The target is a Kelch repeat-containing protein from Caenorhabditis.

Target sequence: MSCFQVEIFDRRAHKWRPGPSMLNVRSGAGVTVHDRKIIAVGGHKGPEIHRSAEILIGDEWMELSNMAIPRRNTAAAALNGLLYAVGGDDGSSNLSTIECIQLTEKTESQWKIIDAPMSQGRSYAGIALIPKEF

Starting binder sequence: MASFVKLVRISDDGEEVDEGDPDPDPDDKFTIRATAVLTTPNGQVYLAVISAKSKKELKKILKDLEKLADKLDATLIKVKS

The two are predicted to dock like this:
Amino acid sequence: MSCFQVEIFDRRAHKWRPGPSMLNVRSGAGVTVHDRKIIAVGGHKGPEIHRSAEILIGDEWMELSNMAIPRRNTAAAALNGLLYAVGGDDGSSNLSTIECIQLTEKTESQWKIIDAPMSQGRSYAGIALIPKEF
Amino acid sequence: MASFVKLVRISDDGEEVDEGDPDPDPDDKFTIRATAVLTTPNGQVYLAVISAKSKKELKKILKDLEKLADKLDATLIKVKS
């Protein structure tokens, strides 16, 4: 039996069909869009909590570099060319940390923890990072 | 708690434009979660963050998004999370 995390609605047939398979199973991933490309951040596969993220380019998922902290139930947002991962949990505690990575055409970017944590650790279902120039 | 959909329009530079009530329910243990992405022919992107109490409620929400995709002539992709 197949389990498809990504599905595309076929409007002519009025049915859902499998989309491009992600590289990892990502329950509780943060999902956002940058430059019309879907990004999935963190999540877990059974007991394994991911540090990785991936971006859909065309019909292929491509891995981004690993986050500093494994995060499930994390929020993802893209703003001003940066991809943010906010909170979540690492399997032990709710995380107060935020990390971001520069989304560039060059693949050398690394995640950096922002020196401005939330006041409490939080697992999020969805997120609005209210943009304010920092 | 009721199922909800937060519909967010994504600008061309990646900024979210919040068009819905952001009511993040911390009771994740009893909800089905998905994110749907609609992309119009002119490249406008909408992100629908879905929290549903049941598979039946999820199907109702997805049916509404299918109609929206038809109205906008948009592609519709969902990602289970």
């Amino acid at each position: 039996m197949s389990c498809f995390q990504v599905e595309i609605f076929d409007r002519r047939a009025h049915k859902w069909r499998p989309g491009p398979s992600m590289l990892n199973v990502r329950s509780g991933a943060g999902v956002t869009v940058h430059d019309r490309k879907i990004i999935a951040v963190g999540g877990h596969k059974g007991p394994e909590i991911h540090r990785s993220a991936e971006i859909l380019i065309g019909d292929e998922w491509m891995e981004l570099s690993n986050m500093a902290i494994p995060r499930r139930n994390t929020a993802a947002a893209a703003l001003n060319g940066l991809l943010y991962a906010v909170g979540g949990d690492d399997g032990s505690s709710n995380l107060s940390t935020i990390e971001c990575i520069q989304l560039t055409e060059k693949t050398e970017s690394q995640w950096k923890i922002i020196d401005a944590p939330m006041s409490q650790g939080r697992s999020y279902a969805g997120i609005a990072l209210i943009p304010k120039e920092f | 708690m009721a199922s909800f959909v937060k519909l967010v329009r994504i600008s061309d530079d990646g900024e979210e434009v919040d068009e819905g009530d952001p009511d993040p329910d911390p009771d994740d243990k009893f909800t089905i979660r998905a994110t749907a992405v609609l992309t119009t022919p002119n490249g406008q992107v909408y992100l629908a963050v879905i929290s549903a109490k049941s598979k039946k409620e999820l199907k109702k929400i997805l049916k509404d998004l299918e109609k929206l995709a038809d109205k906008l002539d948009a592609t519709l992709i969902k990602v289970k999370s």

Every structure and binding outcome described here is predicted by computation, not measured.

## Design 1

Problem: Is a variant with R33F, V37T, L47F and L62G predicted to bind worse than the starting design, the current lead?

Solution: Yes, far worse, and it cannot be placed reliably on the target. In the lead, binder Val37 rests against target Val33 and Ile38, a nonpolar patch that may suit threonine less well. Glycine could also loosen the binder's helix, but no single change can be blamed.

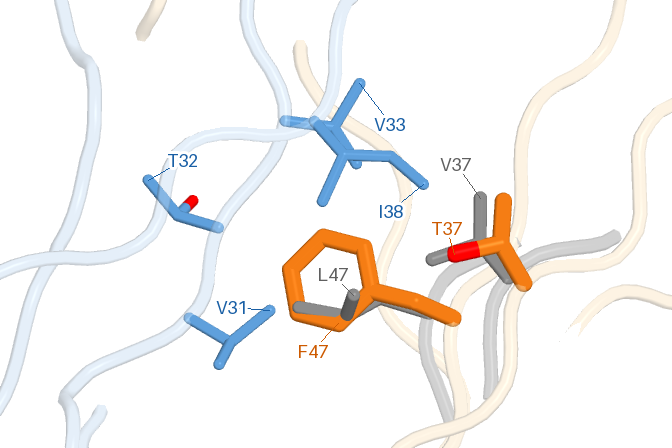
V37T and L47F on the lead's pose near target Val31, Val33 and Ile38, with old side chains gray, new ones orange and target residues blue. Here and below, any dashes link polar atoms that lie close in one sampled model; a bond that most other predictions lack is treated as absent in the text.

## Design 2

Problem: Which way does predicted affinity move with L76Y?

Solution: Sharply downward, leaving no dependable binding pose. Binder Leu76, on the fifth strand, forms a backbone hydrogen bond with target Phe9 and packs against Phe9 and Trp16. Tyrosine's larger, rigid ring may not fit there without disturbing the strand pairing.

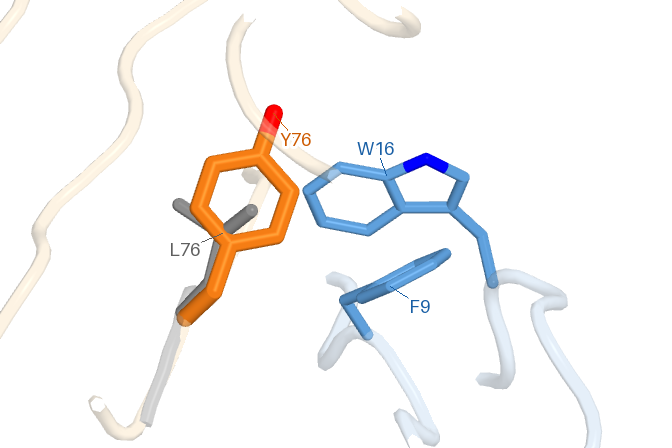
L76Y on the lead's pose, beside target Phe9 and Trp16.

## Design 3

Problem: Is the A69H variant expected to be a poorer binder than the current lead?

Solution: Yes, much poorer, with its placement uncertain. Binder Ala69, in the helix, only grazes target Arg11. Histidine may crowd the neighbouring salt bridges that binder Asp70 and Asp73 make with that arginine.

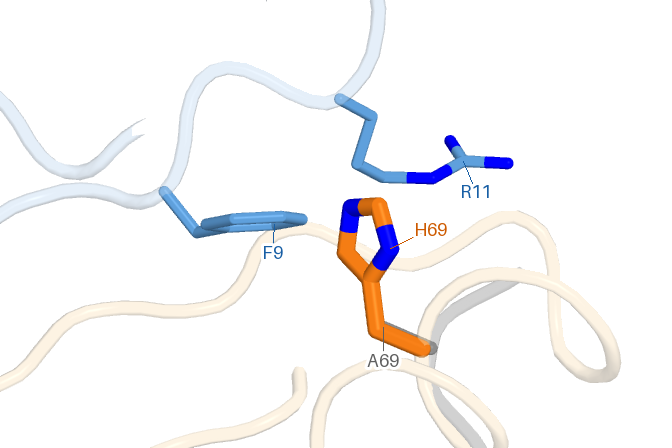
A69H on the lead's pose, near target Phe9 and Arg11.

## Design 4

Problem: What is the likely effect of G14N, D28E, D70F and K78Y?

Solution: A large predicted loss in binding, with a shifted pose. Binder Phe70 packs on target Phe9, Arg11 and His14 but gives up the salt bridge to Arg11. Binder Tyr78 keeps the backbone bond and packing of Lys78 but loses its salt bridge to target Glu7. Neither changed loop residue makes steady contact. New packing apparently fails to repay the lost charge pairs, though no change is isolated.

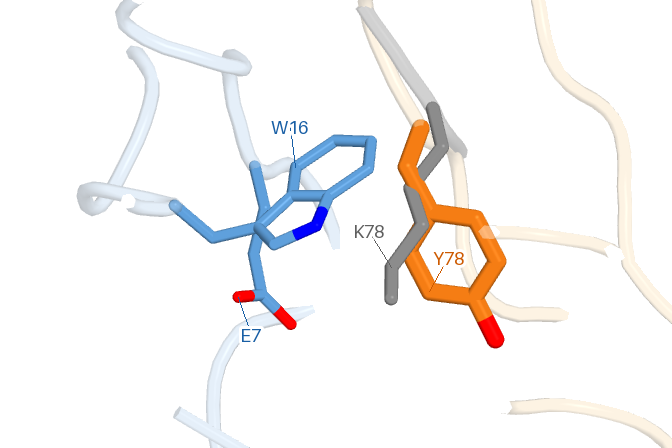
K78Y beside target Glu7 and Trp16.

## Design 5

Problem: Do I10S, D28Q, E66R and S81G leave modelled binding intact?

Solution: No, they impair it severely, and no convincing pose emerges. In the lead, binder Glu66 packs on target Phe9 and hydrogen-bonds to Trp16, while binder Ser81 lies against target Gly28. Arginine cannot accept a hydrogen bond as glutamate does, and glycine may fray the binder's end. Either could contribute.

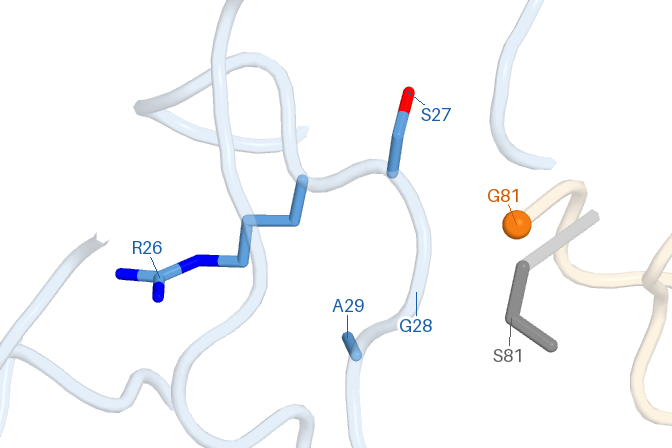
S81G beside the target loop from Arg26 to Ala29.

## Design 6

Problem: If K6L, G14L, E16D and L76T were the only differences from the current lead, would predicted binding stay the same?

Solution: No, it would fall steeply, and the pose is unresolved. The first three positions only brush the target. Threonine is shorter and more polar than binder Leu76 and may cover target Phe9 and Trp16 poorly, though the other changes could share the blame.

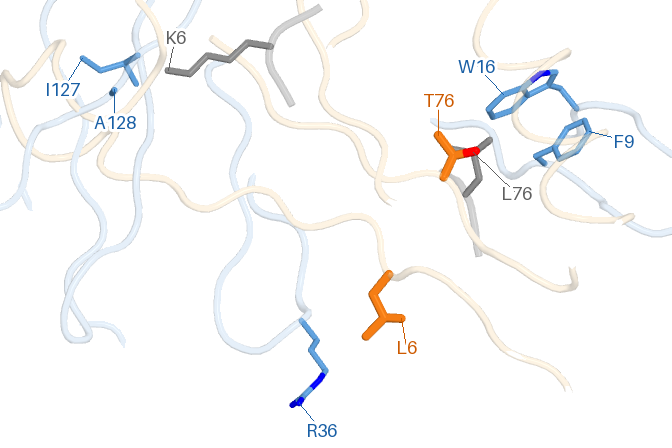
L76T and K6L on the lead's pose, with target Phe9, Trp16, Arg36, Ile127 and Ala128.

## Design 7

Problem: Is a variant with E16D, I77L and K80Q predicted to bind worse than the current lead?

Solution: Yes, worse. Binder Leu77 keeps the isoleucine's packing on target Ile8 and Ile38 and adds Val6. Binder Gln80 retains the backbone bonds to target Gln5, and binder Asp16 stays peripheral. The contacts do not explain the loss.

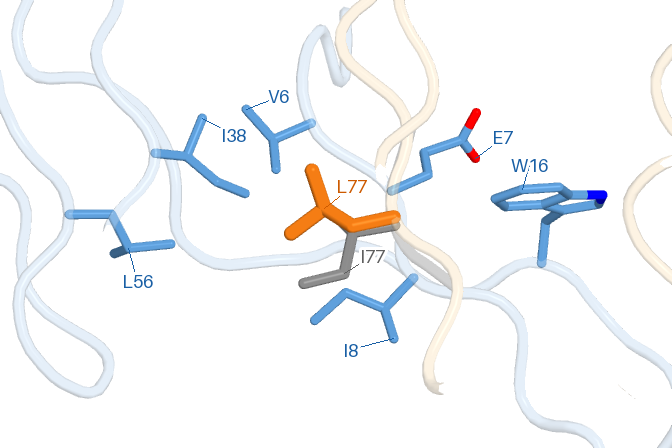
I77L among target Val6, Ile8 and Ile38.

## Design 8

Problem: In which direction does computed affinity move with K6L alone?

Solution: Downward. Lysine and leucine on the binder's first strand both make only glancing contact with target Ala128, yet the pose shifts. No lost contact accounts for this, so the effect may be indirect.

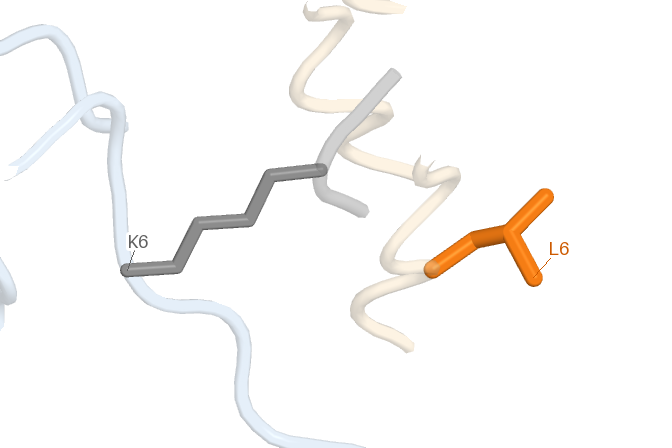
K6L with the old binder laid onto the new pose, and no target residue close enough to draw.

## Design 9

Problem: Is the V49P variant modelled as a poorer binder than the current lead?

Solution: Yes, a poorer one. Binder Val49, on the fourth strand, skims target Ala125 and Gly126. Proline makes no steady contact, and the pose moves. Lacking a backbone NH, it probably distorts the strand.

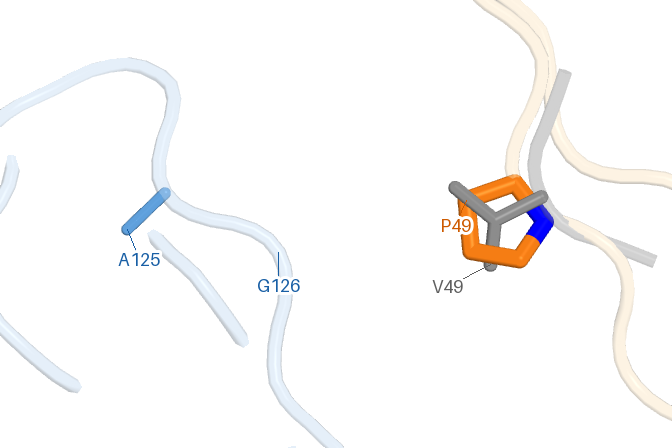
V49P near target Ala125 and Gly126.

## Design 10

Problem: What is V49R likely to do?

Solution: It brings a predicted gain in binding and becomes the current lead. Where valine hardly reached the target, binder Arg49 hydrogen-bonds to the backbone of target Val31 and Ala76. Its long side chain and guanidinium group are well suited to reaching backbone carbonyls. The binder also seems to seat more closely, with its Leu47, Leu62 and Ser81 now packing on target Val33, Trp16 and Ala29, respectively.

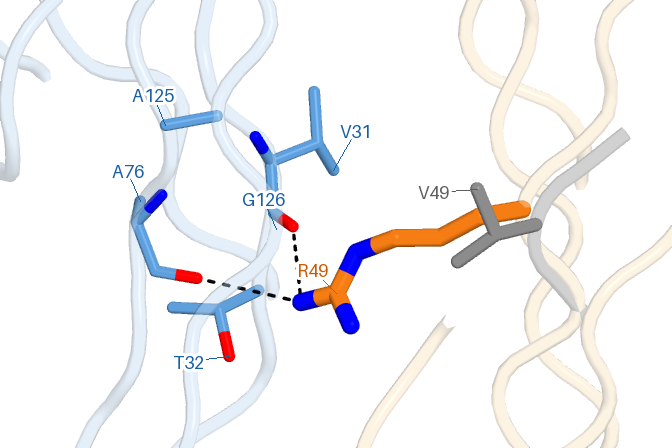
V49R with target Val31, Ala76, Ala125 and Gly126.

## Design 11

Problem: Does K80R leave predicted binding intact?

Solution: Yes, essentially untouched, so the lead keeps Lys80. Both residues pack on target Gln5 and hydrogen-bond to it through the binder's backbone, which a swap between long, positive side chains preserves.

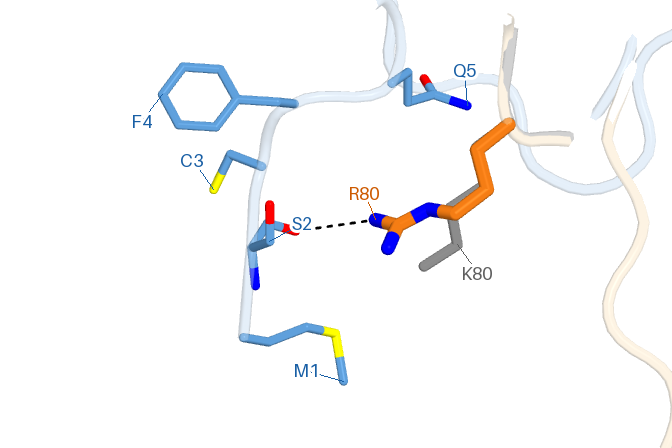
K80R beside target residues Met1 to Gln5.

## Design 12

Problem: If R49Q were the only difference from the current lead, would computed binding remain the same?

Solution: No, it would decrease. Binder Gln49 packs on target Ile127 instead of bonding to the backbone of Val31 and Ala76. Binder Arg33, Leu47 and Leu62 also lose their packing. Polarity alone seems insufficient, and arginine's reach and charge probably matter.

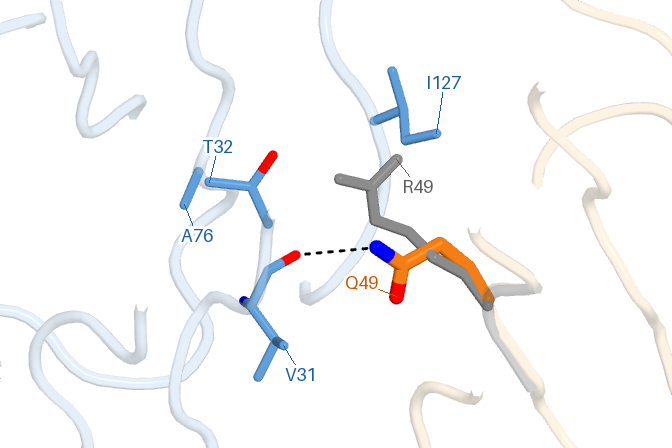
R49Q with target Val31, Ala76 and Ile127.

## Design 13

Problem: With E16D, D27E and R49Q, is binding predicted to be worse than for the current lead?

Solution: Yes, it is worse, and the pose shifts. Binder Asp16 gains packing on target Ile130, and binder Glu27 has no steady contact. Binder Gln49 merely brushes target Val31, so the loss of arginine's hydrogen bonds is the likeliest cause, as in Design 12.

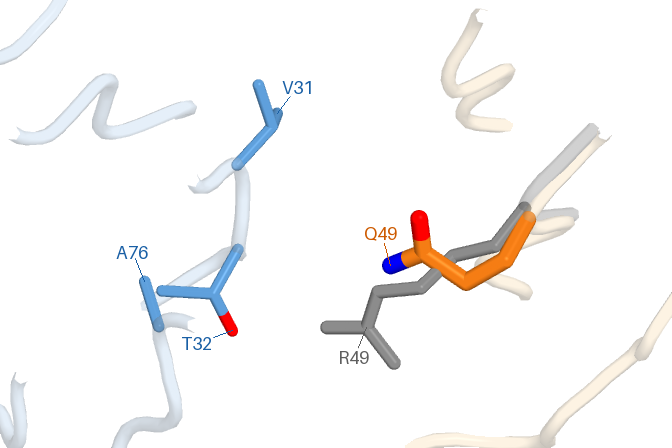
R49Q near target Val31, Thr32 and Ala76.

## Design 14

Problem: Which way does expected affinity go with E16S, E19K and L76E?

Solution: Far downward, with no trustworthy pose. Binder positions 16 and 19 have little or no target contact, whereas L76E puts a charge against the rings of target Phe9 and Trp16. That is a plausible cause, although it is not tested alone.

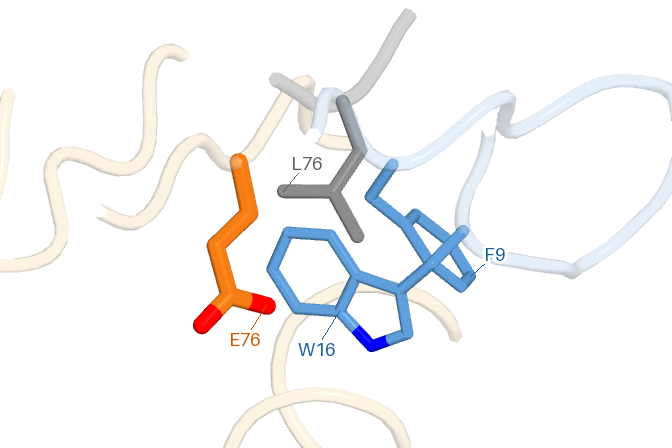
L76E beside target Phe9 and Trp16.

## Design 15

Problem: Is a variant with I10V, E57D and K80R computed to be a poorer binder than the current lead?

Solution: No, it is a better one, and all three changes are carried forward. Binder Val10 just reaches target Val33, binder Asp57 makes no steady contact, and binder Arg80 holds target Gln5 as lysine did. Elsewhere, binder Asp13 gains a backbone bond with target Asn80, binder Glu15 bonds to target Thr32, and binder Val45 packs on target Arg36, while binder Arg33 and Leu62 lose packing. K80R was neutral alone, so the gain probably involves the other changes, perhaps through a subtle reseating.

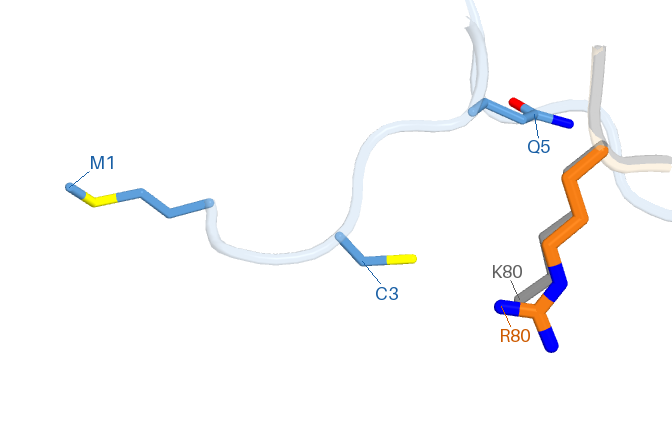
K80R near target Met1, Cys3 and Gln5.

## Design 16

Problem: What is the likely effect of L47A?

Solution: A large loss in predicted binding, with no reliable placement. Binder Leu47, on the fourth strand, packs against target Val33. Alanine is probably too short to fill that space, leaving a gap in the hydrophobic interface.

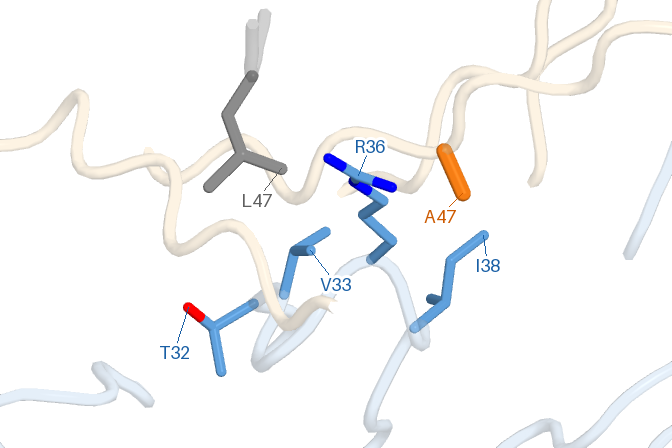
L47A on the lead's pose, near target Val33, Arg36 and Ile38.

## Design 17

Problem: Do L47Q, E66Q and D73N leave computed binding intact?

Solution: No, they impair it greatly, and the pose is again uncertain. Binder Gln47 brings a polar amide to a site facing target Val33. Binder Gln66 neutralizes the partner of target Trp16, and binder Asn73 cannot form a salt bridge with target Arg11. Their separate costs are unknown.

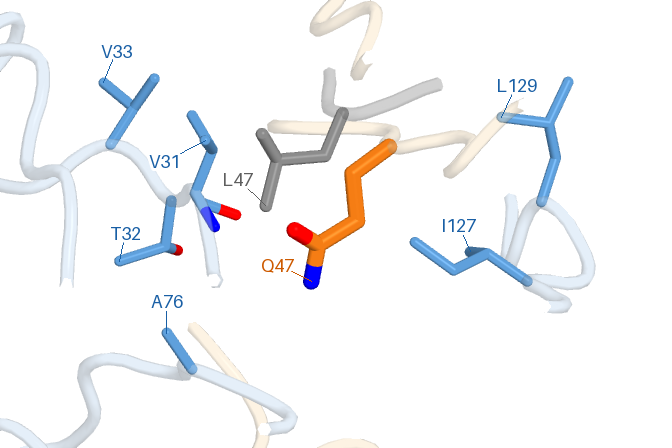
L47Q among target Val31, Val33, Ile127 and Leu129.

## Design 18

Problem: If D18L, T31P, A52V and S81Q were added to the current lead, would predicted binding stay the same?

Solution: No, it would increase, and all four changes are kept. The first three positions make no steady target contact before or after. Binder Gln81 keeps serine's backbone bond with target Gly28 and trades packing on Gly28 and Ala29 for a hydrogen bond to the Ala29 backbone and packing on Val31. Binder Leu62 returns to target Trp16, while binder Asp13 loses its bond to target Asn80. Glutamine's longer reach is a plausible source of the gain, but it is not isolated.

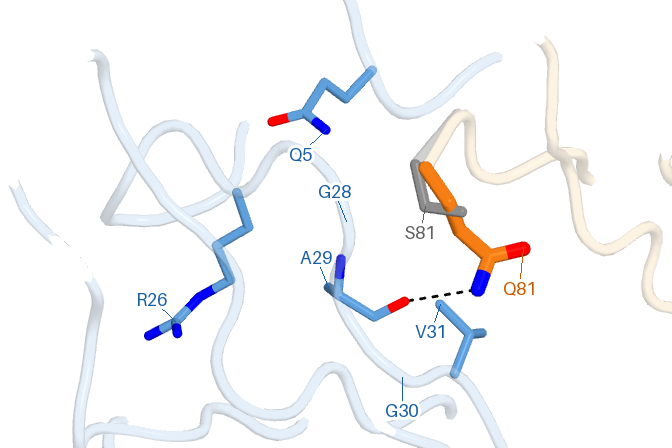
S81Q with target Gly28, Ala29 and Val31.

## What the predictions favor

Design 18 is the best overall, with a confidently modelled interface and far better predicted binding than the start. It carries I10V, D18L, T31P, V49R, A52V, E57D, K80R and S81Q.

Final binder sequence: MASFVKLVRVSDDGEEVLEGDPDPDPDDKFPIRATAVLTTPNGQVYLARISVKSKKDLKKILKDLEKLADKLDATLIKVRQ

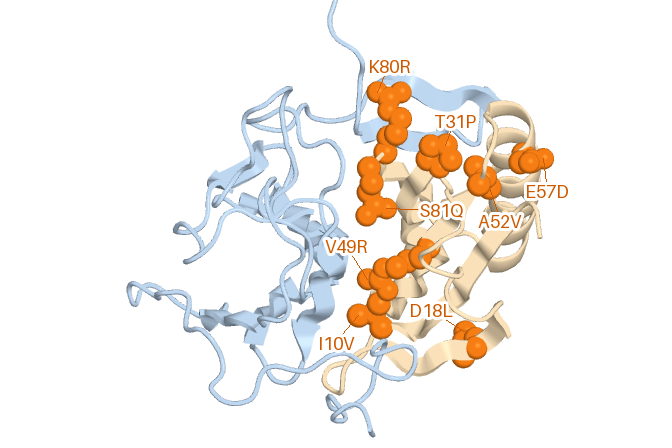
The final complex, with the target pale blue, the binder pale orange and side chains that differ from the start as orange spheres.

The predictions favor a binder whose last strand pairs with the target's backbone, through binder Leu76, Lys78 and Arg80 opposite target Phe9, Glu7 and Gln5. Leucine suits position 76, where every variant with a larger, smaller or charged residue fares badly, while position 80 accepts lysine or arginine. Binder Val37, Val45, Leu47 and Ile77 supply aliphatic cover for the patch formed by target Ile8, Val33 and Ile38.

Around this core, the models favor arginine at binder position 49 to reach the backbone of target Val31 and Ala76. The best design also retains binder Asp70 and Asp73 against target Arg11, binder Lys78 against target Glu7, and binder Glu66 against target Trp16, although these are only tested in combinations. Glutamine at binder position 81 may add a further backbone anchor.

The predictions argue against shrinking binder Leu47, putting histidine in place of Ala69, using proline or glutamine at position 49, and swapping Lys6 for leucine. More tentatively, they discourage trading the interface's salt bridges for aromatic packing.